Nanobody design against peptidyl-prolyl cis-trans isomerase

Target, peptidyl-prolyl cis-trans isomerase: MEITQTTIEVIKPGDGVNFPSAGDIVTLHYIGTLTDGKVFDSTRDRNSPLTMRIGVGQVIIGLDNAILLMSLGARCRLEIPAHDAYGSRGAGTAIPPNAALIYDVELLGIKQ

Starting nanobody, numbered sequentially along the chain: QVQLVESGGGSVQAGGSLRLSCAASGSISSIYVMAWFRQAPGKGREGVAVIGGAVILGDAVKGRFTISQDNAKNTLYLQMNSLKPEDTAMYYCAARDRPGGRGRFLSSDIYDYWGQGTQVTVSS

All structures and binding effects here are computed, and only experiments could confirm them.

1. Changing Phe105 to Asn in the binder's CDR3 gives higher predicted affinity. The phenylalanine lies against target Phe19 and Leu69, whereas the asparagine hydrogen-bonds to the backbone of Leu69. A small amide that can satisfy a backbone group may suit this spot better than an aromatic ring. Elsewhere, binder Ala54 gains contact with target Asn65, and binder Tyr32 loses its contact with target Leu69. This variant becomes the working design.

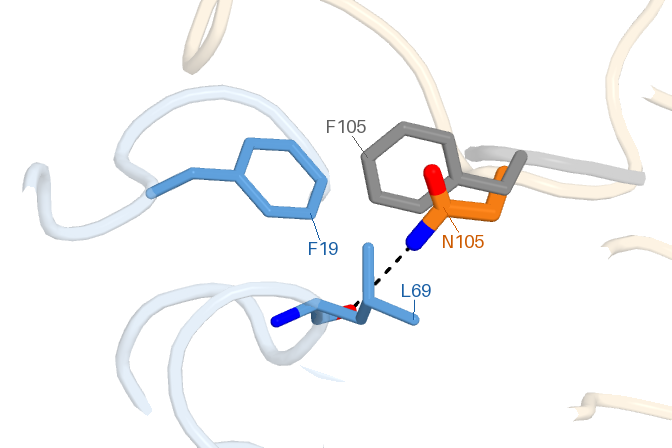
Phe105 to Asn, with the old side chain in gray, the new one in orange, and target Phe19 and Leu69 in blue. Dashes in these pictures mark polar contacts in a single prediction; the text counts only contacts that most of the models share.

2. With Gly101 to Arg, also in CDR3, predicted affinity is higher. The glycine only grazes the target loop from Gly16 to Phe19, and the arginine finds no lasting partner. Binder Tyr32 regains its contact with target Leu69, so the effect could be indirect, perhaps through a less flexible CDR3, but the arginine's own contacts do not explain it. The change is kept.

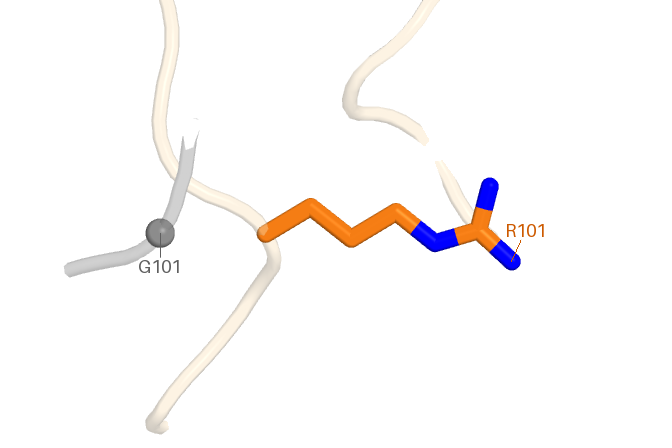
Gly101 to Arg, with the old binder laid onto the new pose and no target residue near enough to draw.

3. This trial pairs Gly53 to Thr in CDR2 with Gly103 to Ala in CDR3, and predicted affinity is much lower. Both glycines form hydrogen bonds through their backbones, Gly53 to target Asn65 and Gly103 to the backbone of target Gly16. The variant cannot be placed reliably on the target. Glycine allows close approaches and backbone angles that other residues resist, so either change could be responsible. Neither is kept.

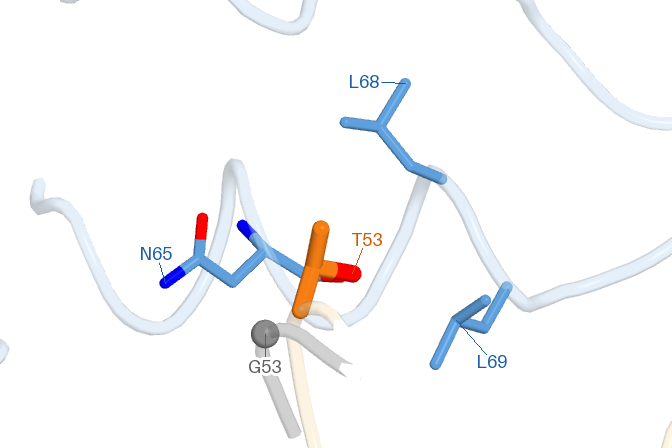
Gly53 to Thr, shown with target Asn65, Leu68 and Leu69.

4. Ala54 to Ser in CDR2 lowers predicted affinity sharply. The alanine nestles against target Thr6, Ile8 and Ala66, while the serine variant has no dependable binding pose. Serine adds only a hydroxyl, so a likely reason is that this snug, largely nonpolar site cannot repay the cost of taking a polar group out of water. Ala54 stays.

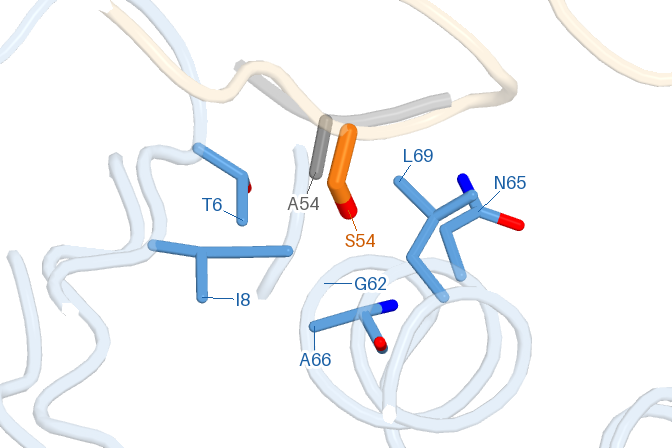
Ala54 to Ser among target Thr6, Ile8, Gly62, Asn65, Ala66 and Leu69.

5. Changing Ile56 to Leu in CDR2 gives lower predicted affinity. Both side chains rest on target Ile8, and the visible difference lies elsewhere, as binder Tyr32 loses contact with target Leu69. The isomers branch at different carbons, which may shift how the loop sits, although the contacts do not establish this. The working design is unchanged.

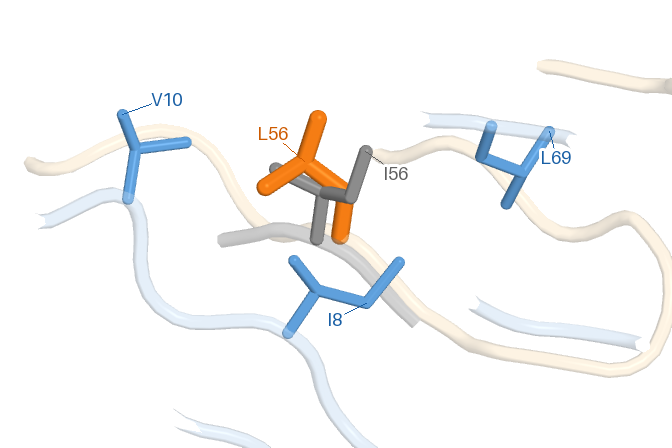
Ile56 to Leu beside target Ile8, Val10 and Leu69.

6. For Val55 to Met in CDR2, predicted affinity comes out lower. The valine pairs with a target strand through backbone hydrogen bonds to Thr6 and Ile8, and it also lies against target Gln5 and Thr7. Methionine preserves all of this, so the contacts leave the drop unexplained. Possibly the beta-branched valine holds a strand-like shape better than flexible methionine. Val55 is retained.

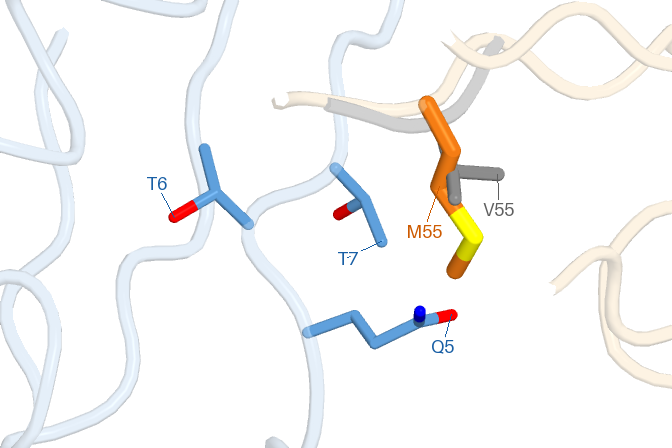
Val55 to Met alongside target Gln5, Thr6 and Thr7.

7. Gly52 to Asn and Ile56 to Leu, made together in CDR2, give higher predicted affinity. Gly52 has no stable contact, but Asn52 hydrogen-bonds to the backbone of target Asn65 and fits against Asn65 and Leu69. Leu56 keeps the contact with target Ile8. Meanwhile, binder Tyr32 leaves target Leu69, binder Gly53 loses its hydrogen bond to target Asn65, and framework Lys62 loses its salt bridge to target Glu9. Since Leu56 alone is unfavorable in trial 5, the gain points to Asn52, which seems to anchor the loop to the target helix. Both changes enter the working design.

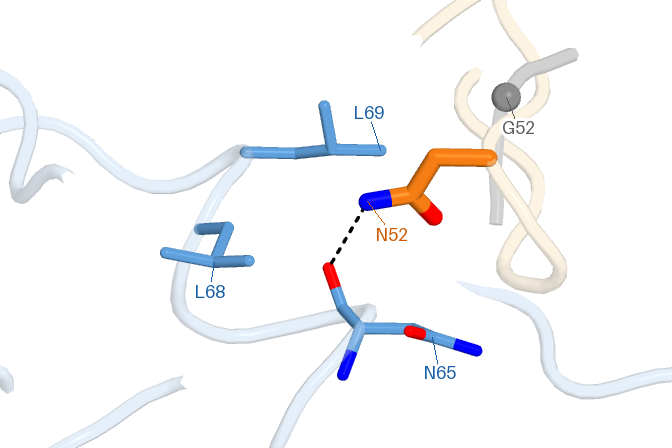
Gly52 to Asn, shown with target Asn65, Leu68 and Leu69.

8. Combining Gly53 to Met in CDR2 with Arg101 to Lys and Arg102 to Tyr in CDR3 makes predicted affinity much lower. Beforehand, Gly53 brushes target Thr6, Asn65 and Asp84, Arg101 brushes target Ser21, and Arg102 has no regular partner. No trustworthy pose emerges afterward. As in trial 3, a side chain at position 53 may crowd the interface, but neither trial isolates that change. The variant is dropped.

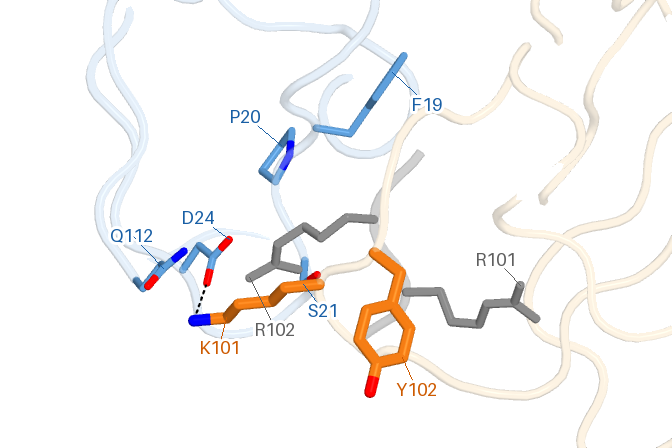
Arg102 to Tyr and Arg101 to Lys, with target Phe19, Pro20, Ser21, Asp24 and Gln112.

9. With Leu56 to Tyr in CDR2 and Arg101 to Leu in CDR3, predicted affinity falls steeply. The original leucine sits on target Ile8 and the arginine only skims target Ser21, while the variant's placement is too uncertain to read contacts from. A bulky phenol may fit poorly against Ile8, though the loss of charge at position 101 could also matter. Neither change is carried forward.

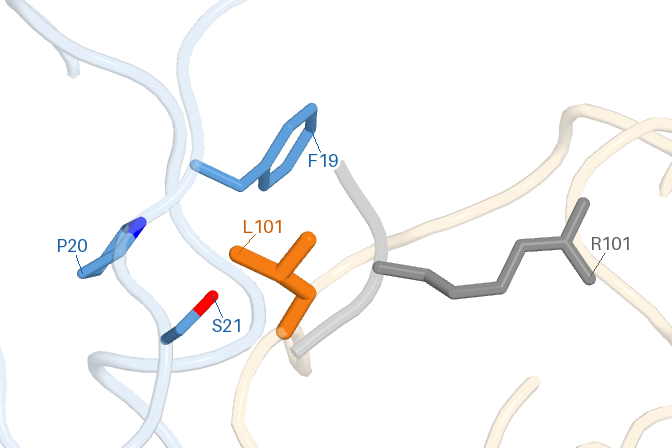
Arg101 to Leu near target Phe19, Pro20 and Ser21, with the variant laid onto the working design's pose.

10. Ala54 to Tyr in CDR2 plus Gly103 to Ala in CDR3 gives much lower predicted affinity. Ala54 is tucked among target Thr6, Ile8, Asn65 and Ala66, and Gly103 now only grazes target Val17 and Phe19. The variant has no convincing pose. Tyrosine is probably too large for a site where even serine is unfavorable, although Ala103 may contribute. The working design stands.

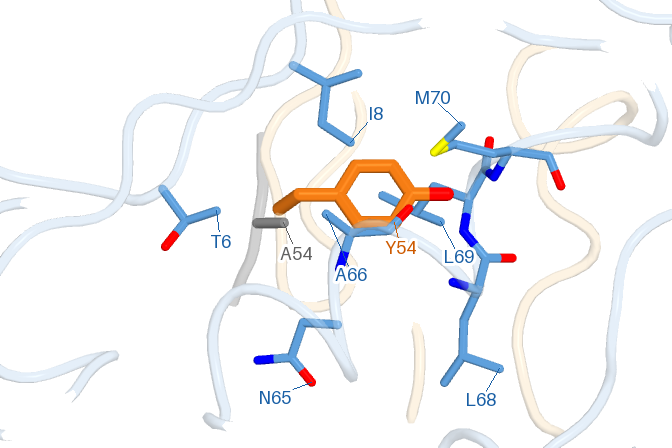
Ala54 to Tyr laid onto the working design's pose, with target residues including Thr6, Ile8, Asn65 and Ala66.

11. Changing Arg102 to Gly in CDR3 leaves predicted affinity about the same. The arginine makes no persistent contact, and the glycine just brushes target Val17. That a long, charged side chain can go with so little effect suggests it contributes little here. The working design keeps Arg102.

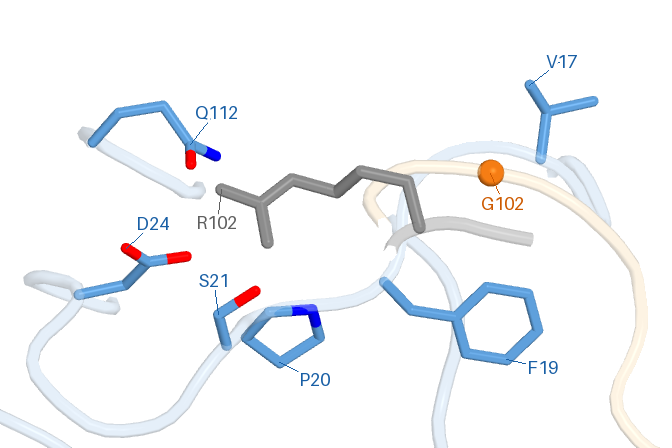
Arg102 to Gly, with target Val17, Phe19, Pro20, Ser21, Asp24 and Gln112.

12. When Arg102 to Tyr is joined by Gly103 to His in CDR3, predicted affinity is lower. Tyr102 lightly touches target Val17 and Phe19, where the arginine has no steady partner, and His103 grazes the same residues as the glycine it replaces. The rings thus add bulk without firm contacts. They may disturb the loop's shape, but their effects cannot be separated. Both are discarded.

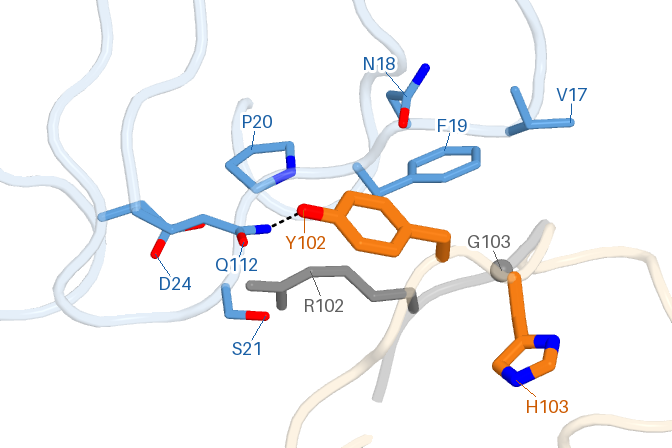
Arg102 to Tyr and Gly103 to His beside the target stretch from Val17 to Ser21.

13. Arg102 to Asn leaves predicted affinity essentially unchanged. Like the glycine in trial 11, the asparagine replaces an unengaged arginine and makes only a glancing contact with target Val17. Unlike the amides at binder positions 52 and 105, it finds no hydrogen bond to the target, which may be why it adds nothing. The change is not adopted.

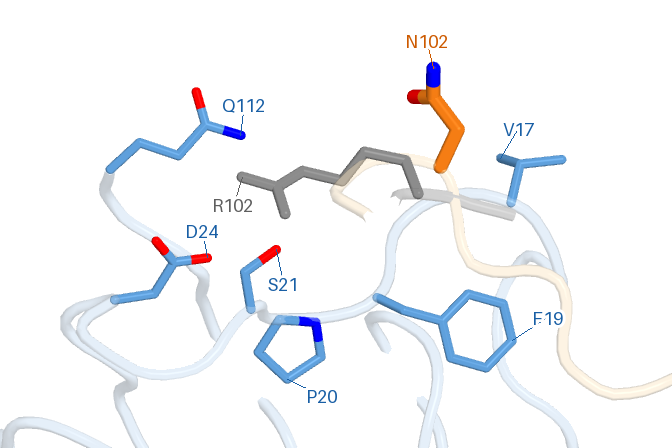
Arg102 to Asn, with target Val17, Phe19, Pro20, Ser21, Asp24 and Gln112.

14. After Leu56 to Val in CDR2, predicted affinity is much lower. Valine still meets target Ile8, and the salt bridge from binder Lys62 to target Glu9 returns. However, binder Asn52 loses both its hydrogen bond and its close fit with target Asn65. The shorter side chain may reseat CDR2 and draw Asn52 off the helix, a loss the salt bridge apparently cannot offset. Leu56 stays.

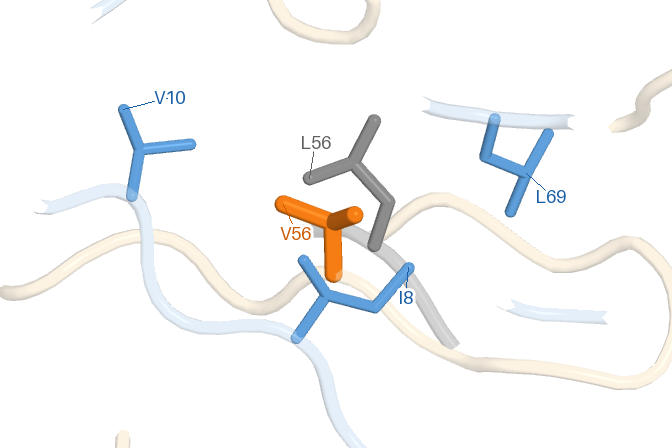
Leu56 to Val beside target Ile8, Val10 and Leu69.

15. This trial combines Tyr32 to Asp in CDR1 with Pro99 to Gly and Arg102 to Lys in CDR3, and predicted affinity is much higher. Tyr32 only skims target Ala22 and Leu68, Pro99 skims target Ser21, and neither replacement holds a lasting contact. Lys102 brushes target Phe19 and Ser21, where the arginine has no stable partner. These marginal contacts do not explain so large a gain. Less bulk, a freer CDR3 or the altered charge might help, but no single change can be credited. All three join the working design.

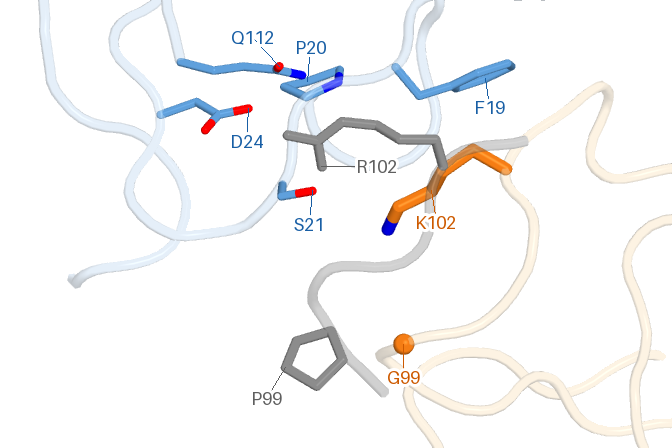
Arg102 to Lys and Pro99 to Gly, with target Phe19, Pro20, Ser21, Asp24 and Gln112.

16. Asn52 to Asp and Leu56 to Arg in CDR2, together with Lys102 to Arg in CDR3, give much lower predicted affinity. In the working design, Asn52 bonds to the backbone of target Asn65 and lies against Asn65 and Leu69, Leu56 rests on target Ile8, and Lys102 grazes target Phe19 and Ser21. The variant cannot be positioned with confidence. Aspartate lacks the amide's hydrogen-bond donor, and arginine brings a charge to a nonpolar contact. Either could hurt, and a role for position 102 is not excluded. None is kept.

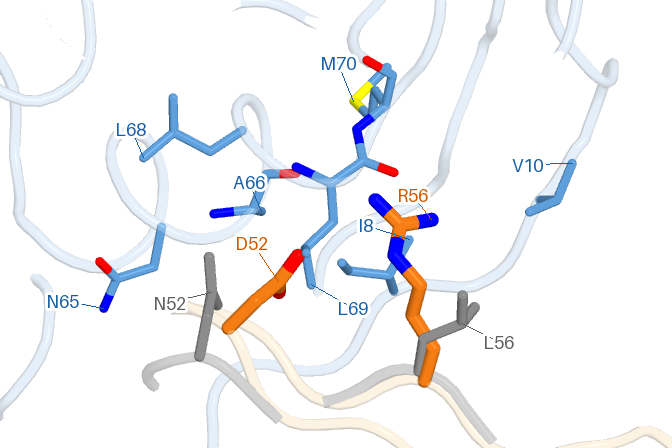
Asn52 to Asp and Leu56 to Arg laid onto the working design's pose, with target residues including Ile8, Val10, Asn65 and Leu69.

The best design overall comes from trial 15: QVQLVESGGGSVQAGGSLRLSCAASGSISSIDVMAWFRQAPGKGREGVAVINGAVLLGDAVKGRFTISQDNAKNTLYLQMNSLKPEDTAMYYCAARDRGGRKGRNLSSDIYDYWGQGTQVTVSS

It carries Tyr32 to Asp, Gly52 to Asn, Ile56 to Leu, Pro99 to Gly, Gly101 to Arg, Arg102 to Lys and Phe105 to Asn. Its predicted affinity is much higher than that of the starting nanobody, and its interface is modelled with confidence.

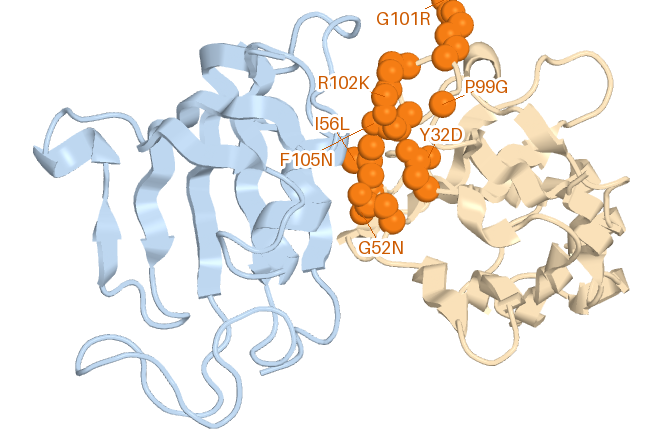
The whole final complex, with the target in pale blue, the binder in pale orange and the side chains that differ from the start as orange spheres.

The predictions favor a binder whose CDR2 fits closely against the target's Thr6 to Ile8 strand and the helix around Asn65. That means a small nonpolar alanine at position 54, and valine in preference to methionine at 55, where the backbone pairs with the strand. Position 56 needs a medium-sized aliphatic side chain on target Ile8: isoleucine does better than leucine alongside Gly52, and leucine does much better than valine alongside Asn52. Neutral amides are favored at binder positions 52 and 105, where they bond to the backbones of target Asn65 and Leu69, respectively. A backbone hydrogen bond from framework Ile67 to target Gln5 and a contact between binder Arg104 and target Gly16 complete the interface.

The predictions argue against a hydroxyl at binder position 54 and a shorter side chain at 56. On the weaker evidence of combined changes, they also discourage aromatic rings at 54 or 56, charges at 52 or 56, and replacing Gly53 or Gly103. Position 102 tolerates several side chains, and the rim of the interface is worth exploring, since Asp32, Gly99 and Lys102 are strongly favored as a set despite making little direct contact.